Side chains at the interface between a minibinder and a UPF0122 protein

The surface covered by the binder was a largely helical face of UPF0122 protein FZ040_00815, from Selenomonadaceae, where leucines, isoleucines and valines lay among charged side chains. The binder was a 70-residue miniprotein with two helices joined by a loop. All structures and binding effects described here were computed, not measured.

Target sequence: MMEQLLYLSALFDLYGALLTEKQQECLRMHLFEDFSLSEIGEELGISRQAVYDNIHRSEKAMEAYEEKLGLVRRYQAERQELAEIYESIEGLKTSENASEVEAVLNRLNPILGRSQEVSI

Starting binder sequence: SEEGRREAIKQDVIARLIPILEVHAEAKELIEDVMEEEGEDKEGLIGIYDEVMNVSKELLTVLIMVKKLN

Structure prediction before any mutation:
């Protein structure tokens, strides 16, 4: 369940721009704004079932792009490697280079999502 | 030695960054081919993927040019 939502979020991050504006709005509420399907339906003026069908069709459309392009798979592999590289670069830090090392690590944080997760 | 350990780490990071750049170049060619064939707007896809490339190039430049990471 949570794994499926994470995968749907990953699909949306890469392919969301290829969806219709209505599909994007529906998925943003579902994935990032913690709206229930019923709440989305109320907001958009459609039934809960229509919301579900919209999300399902959007997922299938994005999965079709992933079959052709594989960008989610490639991006996740690259992020995994960069996360390990991040830890290695932390091991290079000294009192003499800390400012330069921190600047480099800050370039990785948006890609890895680390600064956003720390803000809780 | 501590200098030897840090140099080994630096060389390992460089060796790991190079394949990332190669895989990214392949993916970018694939994006261009598929999106052109489909007639879809590709700038959003390319933009996100290019961010990884740009950061990887910056890291590689810093690690190669700055000896003070010893």
């Amino acid at each position: 369940m949570m794994e499926q939502l994470l995968y749907l979020s990953a699909l949306f991050d890469l392919y969301g721009a290829l969806l219709t504006e209505k599909q994007q709005e529906c998925l943003r509420m579902h994935l990032f704004e913690d709206f229930s399907l019923s709440e989305i339906g109320e907001e958009l003026g459609i039934s809960r079932q229509a919301v579900y069908d919209n999300i399902h069709r959007s997922e299938k459309a994005m999965e079709a792009y992933e079959e052709k392009l594989g960008l989610v798979r490639r991006y996740q592999a690259e992020r995994q490697e960069l996360a390990e590289i991040y830890e290695s670069i932390e091991g290079l830090k000294t009192s003499e280079n800390a400012s330069e090392v921190e600047a480099v690590l800050n370039r990785l944080n948006p890609i890895l999502g680390r600064s956003q997760e720390v803000s809780i | 030695s501590e200098e030897g350990r840090r140099e080994a780490i630096k060389q390992d990071v460089i060796a790991r960054l190079i394949p990332i750049l190669e895989v990214h170049a392949e993916a970018k060619e694939l994006i261009e081919d598929v999106m052109e064939e489909e007639g879809e707007d590709k700038e959003g896809l390319i933009g996100i993927y290019d961010e990884v490339m740009n950061v990887s190039k910056e890291l590689l430049t810093v690690l190669i040019m700055v000896k003070k990471l010893n």

Each step applied one or two mutations to the working design, meaning the best binder so far, and was judged against it. Mutations always refer to the binder.

The first step combined V55T and V62I in the second helix, and for predicted binding the pair was highly beneficial. Binder V62 had rested against target V104, whereas the slightly larger isoleucine met R107 and L108. Binder position 55, now a polar threonine, gave up those same two residues and kept target I111. The whole binder shifted, bringing its V23, I48 and L59 against target R74, L18 and L82, respectively, while its V13, M35 and L45 left target I85, Y65 and Y15. The new seating may explain the gain, though neither mutation could take sole credit. Both entered the working design.

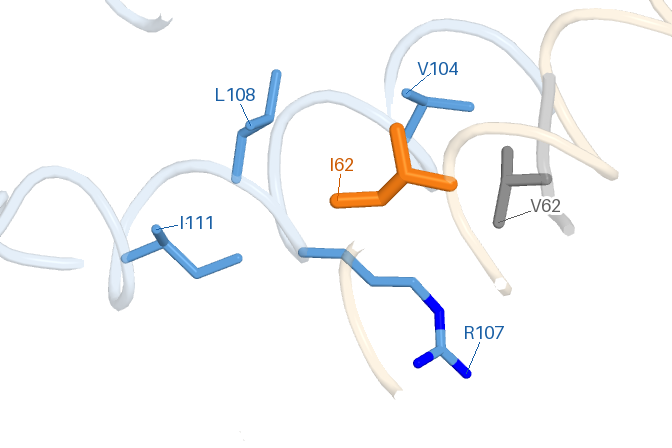
V62I near target V104, R107, L108 and I111, with the old binder laid onto the new pose, the old side chain gray, the new one orange and target residues blue. Only one of the repeated predictions is pictured each time, with dashes for its possible hydrogen bonds; the text goes by what most predictions agree on, which may be fewer bonds.

With M65L installed in the second helix, the design was predicted to be an equivalent binder. Methionine had spanned target A103, V104 and R107, while the shorter leucine reached only V104. The wider coverage apparently added little, and M65 stayed.

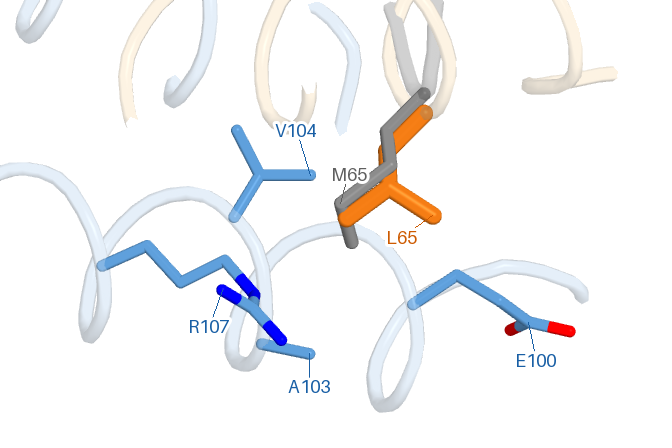
M65L beside target E100, A103, V104 and R107.

Relative to the working design, V13S with M65Y did not appreciably alter the modelled association. In the first helix, valine's contact with target I89 gave way to a serine that only grazed I85, S88 and I89. The tyrosine held on to target V104 and R107 but not A103. Binder V66 gained target V104 as binder K10 lost L92, so gains may have offset losses. Neither mutation was kept.

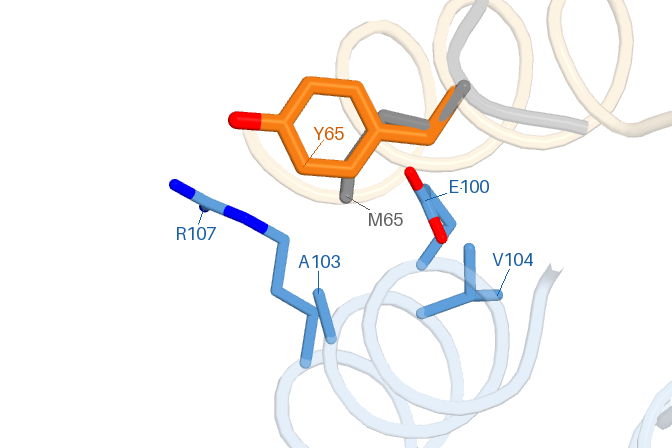
M65Y beside target E100, A103, V104 and R107.

For predicted binding, I31T in the first helix was inconsequential. Isoleucine had leaned on target L69, which the smaller, more polar threonine hardly reached. Other contacts rearranged, with binder V34 finding target Y65 and binder I20 leaving E78, for example. The interface seemed able to absorb this change, and I31 remained.

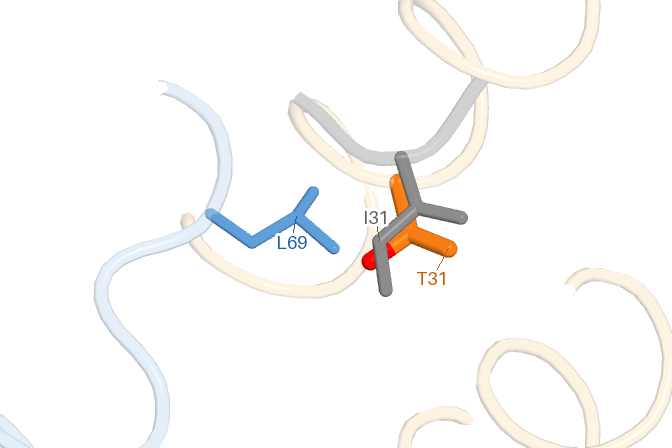
I31T next to target L69.

Carrying A27E and G44P, the binder was expected to perform about as before. In the first helix, alanine had only brushed target L71, while glutamate lay against L71 and R74 and formed a salt bridge with the arginine. In the second helix, proline turned glycine's faint contact with target A17 and L18 into closer packing. These added contacts brought no evident benefit, and both mutations were set aside.

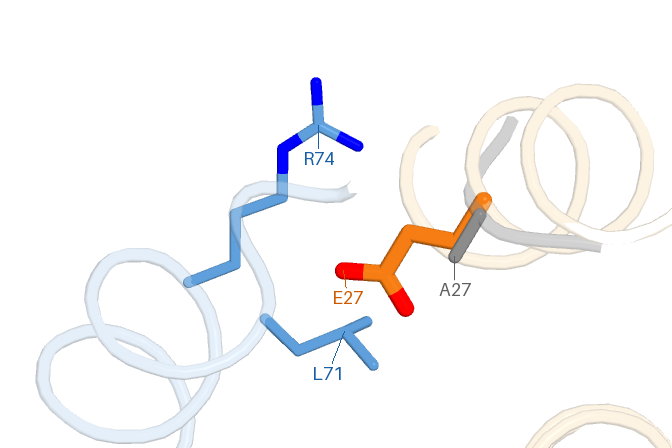
A27E with target L71 and R74.

E38V, in the first helix, left the computed association essentially unchanged. Glutamate had formed a salt bridge with target K68, and valine found no lasting partner. Salt bridges exposed to water often contribute little, which could account for the tolerance. The working design retained E38.

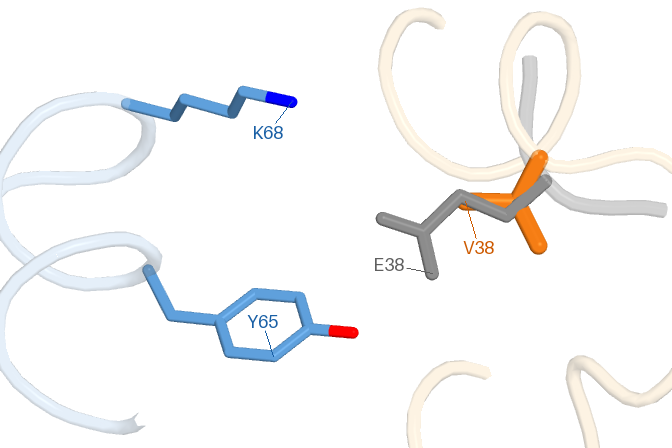
E38V with target Y65 and K68.

The pairing of I31V and G44A made little difference to predicted binding. Valine preserved isoleucine's contact with target L69, and alanine's methyl group settled against target A17 and L18, which glycine had scarcely met. Binder V34 gained target Y65, while binder L59 lost L82. As with proline, filling the space at position 44 brought no clear reward, and neither mutation went forward.

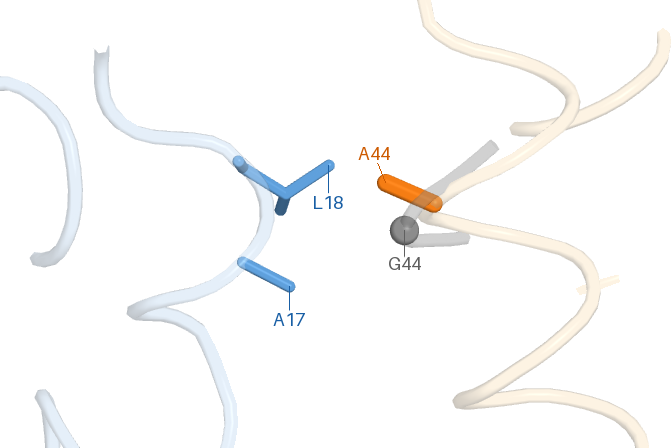
G44A beside target A17 and L18.

With H24M and I48Y installed, the design was predicted to be an inferior binder. In the first helix, histidine had lain against target Y75 and E78 and hydrogen-bonded to E78. Methionine, whose side chain cannot donate that bond, made no stable contact. In the second helix, the bulky tyrosine met target L14 where isoleucine had met L18, and binder L59 lost target L82. Either the missing hydrogen bond or the added ring could have been responsible, and the pair was dropped.

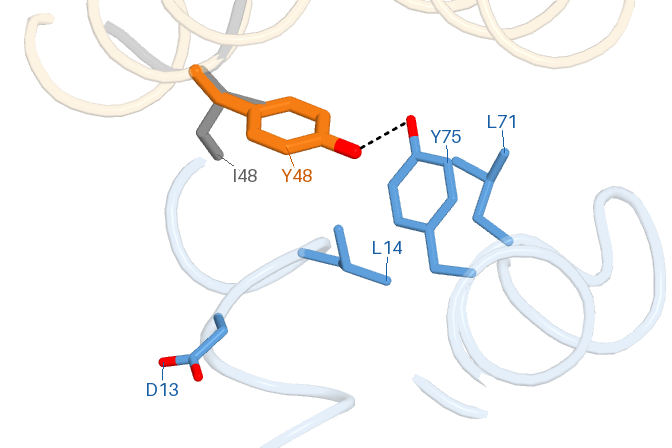
I48Y among target D13, L14, L71 and Y75, with the old binder laid onto the new pose.

Relative to the working design, K10Y and I20Y, both in the first helix, weakened the modelled association. Position 10 touched target L92 with either side chain. At position 20, tyrosine kept target E78 and E81 but lost the hydrophobic L82, and binder R6 and R16 lost their packing against target L92 and E81, respectively. A ring may have fitted poorly where isoleucine had reached L82, although K10Y could have contributed. Neither was kept.

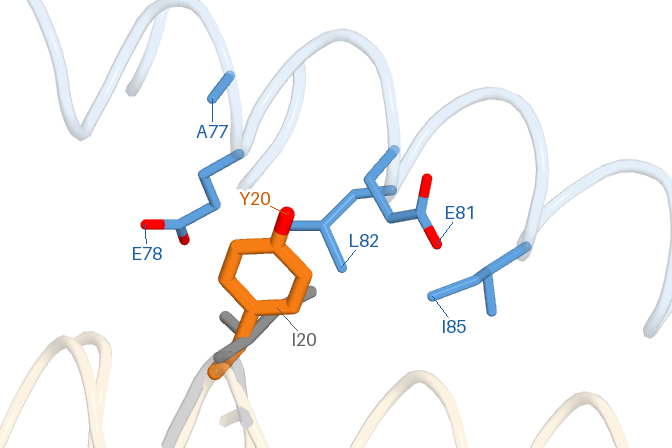
I20Y among target A77, E78, E81, L82 and I85.

For computed binding, R16V with N70Q was inconsequential. In the first helix, valine preserved arginine's packing against target E81 and I85 but could not form its salt bridges to E81 and E84. At the binder's tail, a backbone hydrogen bond to target N97 faded to a glancing touch. Binder V13 gained target I85, and binder I20 lost E81. The polar links seemed dispensable, but the working design stayed as it was.

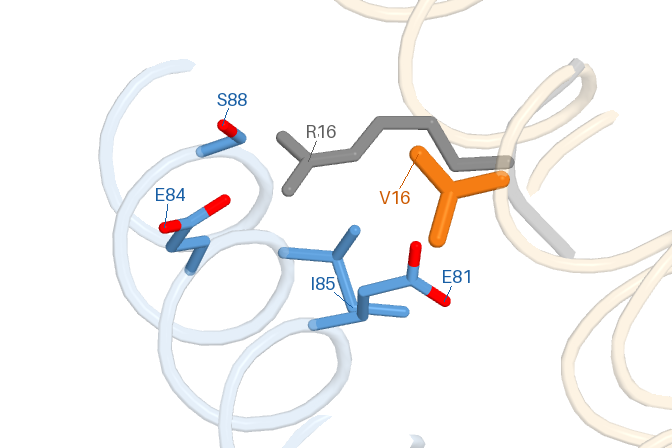
R16V with target E81, E84, I85 and S88.

A binder bearing L17V and E38Q in its first helix was predicted to match the working design. Valine still reached target I85, as leucine had. The neutral glutamine exchanged the salt bridge with target K68 for packing and a hydrogen bond with Y65. Since valine had also been tolerated there, position 38 appeared undemanding. Both mutations were left behind.

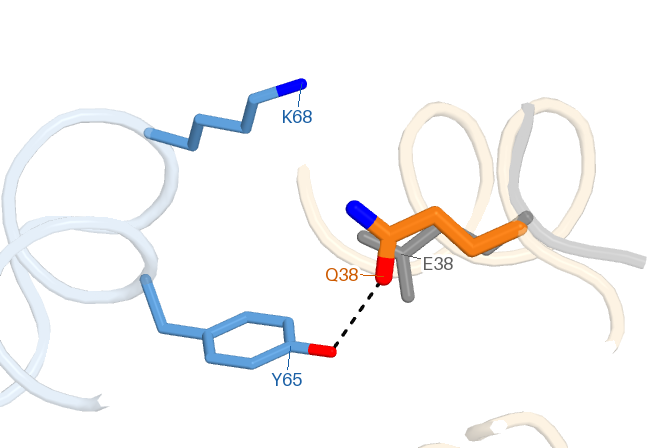
E38Q with target Y65 and K68.

Together, L30R and E58I did not appreciably change the predicted association. In the first helix, arginine merely skimmed target K68, L69 and R74, like the leucine before it. In the second, isoleucine kept target I111 and replaced the salt bridge to R107 with nonpolar contact, while binder I62 gained target V104. Packing may have compensated for the lost charge pair. Neither mutation was adopted.

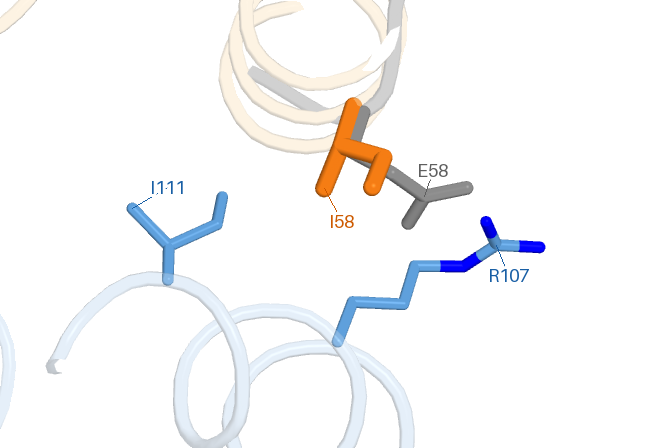
E58I beside target R107 and I111.

For predicted binding, I62M was very harmful. Isoleucine had engaged target R107 and L108, but methionine went to V104, as the original valine had. The binder shifted again, and its V23, I48 and L59 lost the contacts acquired in the first step. Because T55 was still present, threonine alone evidently could not hold that pose with methionine at 62. The site seemed to suit a side chain both larger than valine and, unlike methionine, branched. I62 stayed.

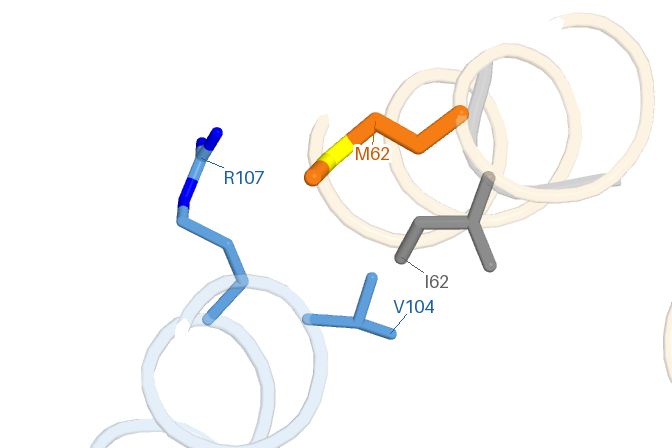
I62M near target V104 and R107, with the old binder laid onto the new pose.

With D12E and L30A installed in the first helix, the design was expected to bind equally well. Neither acid at position 12 had a persistent target partner. Alanine at 30 remained in faint contact with target K68 and L69 but no longer approached R74, and binder L59 lost target L82. Both mutated positions probably had little to lose, and the working design was unchanged.

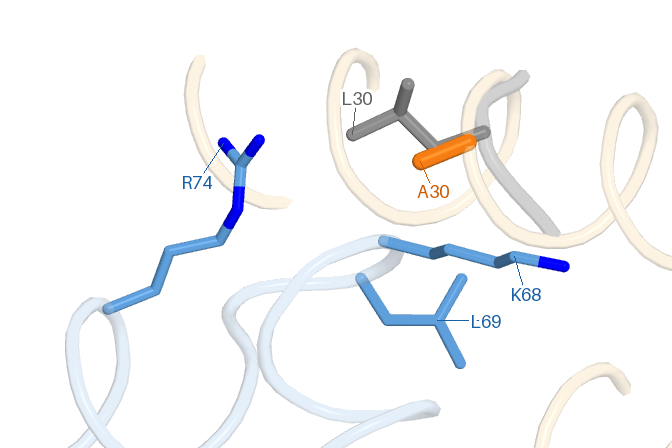
L30A with target K68, L69 and R74.

Relative to the working design, I9R in the first helix did not noticeably alter the computed association. Arginine kept isoleucine's contacts with target S88 and L92 and added G91. Its long aliphatic stem plausibly stood in for the hydrophobic side chain, but I9 was retained.

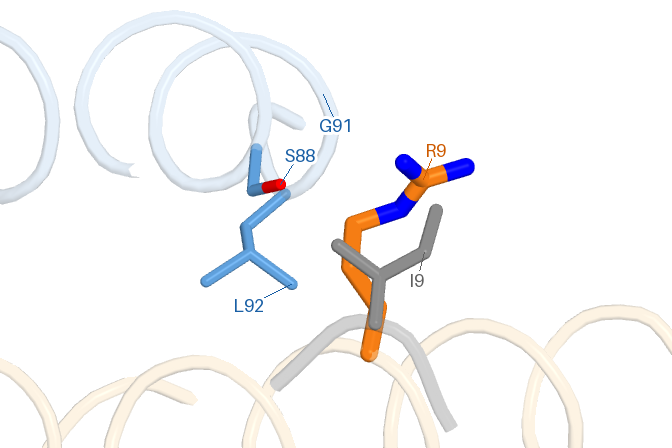
I9R beside target S88, G91 and L92.

For predicted binding, V23D in the first helix was beneficial. Valine had simply rested against target R74, while aspartate kept that contact and added a salt bridge. Binder V34 and K42 also gained contact with target Y65 and L18, respectively. This mutation came alone, so the gain belonged to it, most likely because a short acidic side chain complemented the neighboring positive charge. D23 joined T55 and I62 in the working design.

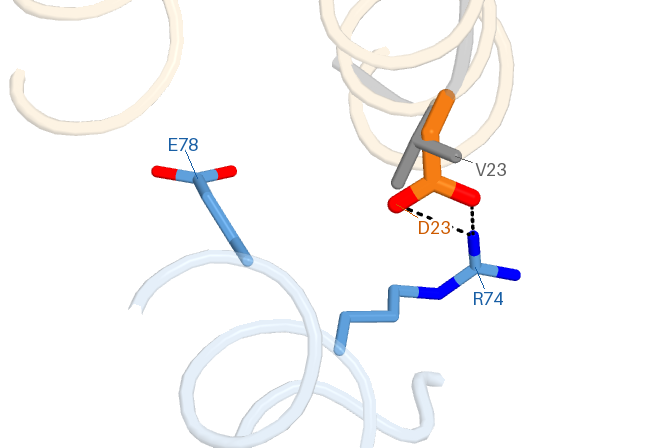
V23D with target R74 and E78.

With R6Y and L17W in the first helix, the binder was predicted to equal this new working design. Tyrosine kept arginine's contact with target L92, lost T94 and hydrogen-bonded to N97. Tryptophan spread across target L82, I85 and L108, where leucine had met only I85. Other contacts came and went, including the loss of binder K10 from target L92. The larger rings seemed to be accommodated without net advantage and were not kept.

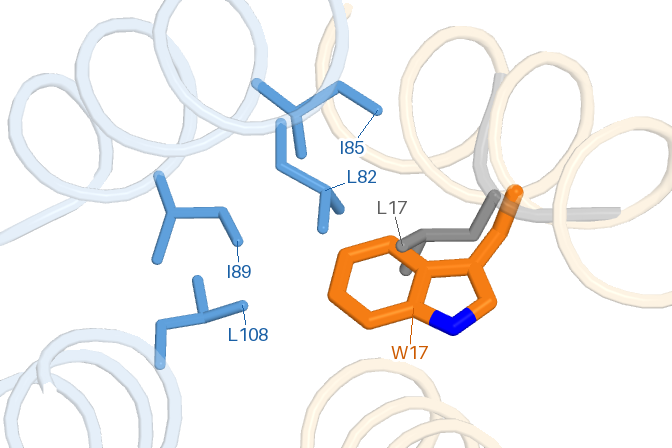
L17W among target L82, I85, I89 and L108.

Relative to the working design, I20Y with I48F greatly weakened the modelled association. Tyrosine at 20 again kept target E78 and E81 while losing L82. Phenylalanine at 48 extended from target L18 to L14, Y15 and L71, yet binder R16, K42 and L59 lost their packing against target E81, L18 and L82, respectively. The rings may have disturbed the fit of their neighbors, though their effects could not be separated. Both isoleucines stayed.

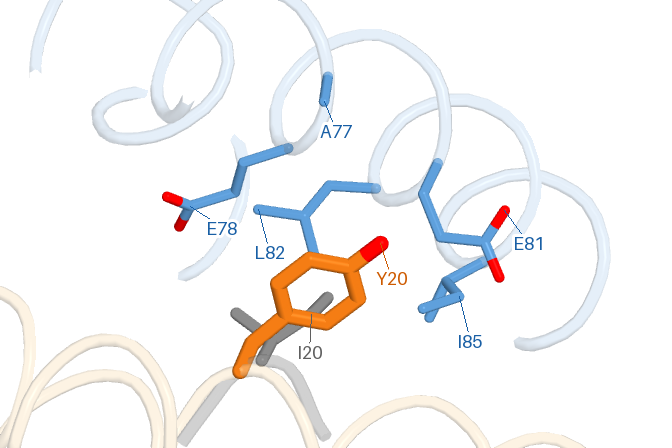
I20Y with target A77, E78, E81, L82 and I85.

For predicted binding, T61I and I64N in the second helix were inconsequential. Position 61 lay against target R107 as either threonine or isoleucine, and position 64 had no regular target contact in either form, which probably explains the tolerance. Binder E51 gained target R114 as binder K42 lost L18. Neither mutation was carried forward.

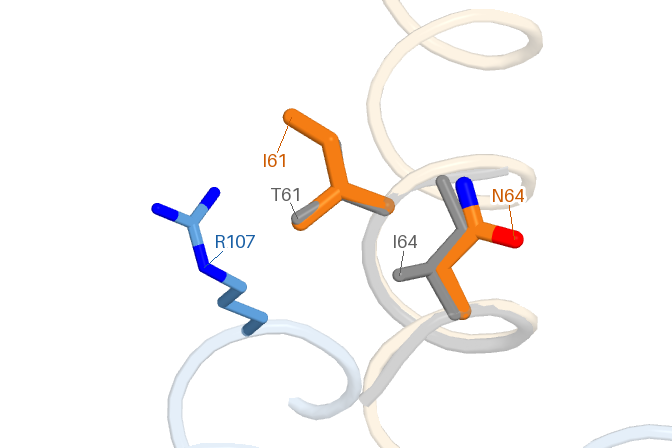
T61I and I64N, shown with target R107.

The best design overall carried V23D, V55T and V62I. It was predicted to bind far better than the starting design, and its interface was modelled with confidence.

Final binder sequence: SEEGRREAIKQDVIARLIPILEDHAEAKELIEDVMEEEGEDKEGLIGIYDEVMNTSKELLTILIMVKKLN

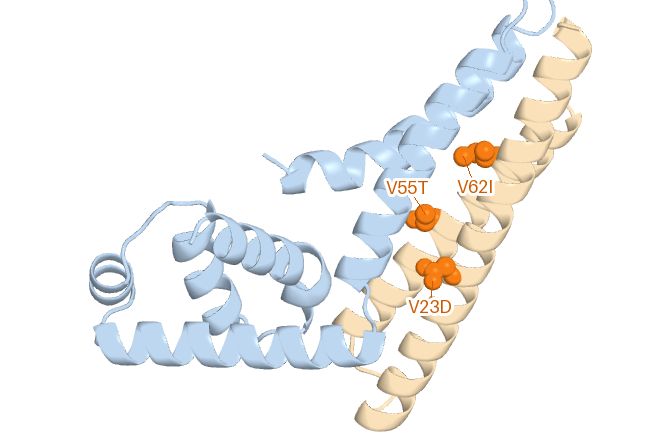
The whole final complex, with the target pale blue, the binder pale orange and the side chains that differ from the start as orange spheres.

Against this target, the predictions most clearly favored isoleucine at binder position 62, seated against target R107 and L108, and aspartate at 23, paired with target R74. Threonine at 55, beside target I111, accompanied the favored pose, but its own contribution was never isolated. On evidence from paired mutations only, the predictions also favored branched aliphatic side chains at binder positions 20 and 48, against target L82 and L18, and a hydrogen-bonding histidine at 24 facing target E78.

The changes to avoid were methionine at binder position 62 and the combinations that put aromatic rings at 20 or 48. Binder positions 9, 17, 30, 31, 44 and 65 accepted varied side chains, and the salt bridges from 16, 38 and 58 could be given up at little predicted cost. Extra bulk or extra contacts were no assurance of improvement: the predictions favored matching shape and charge at a few particular sites.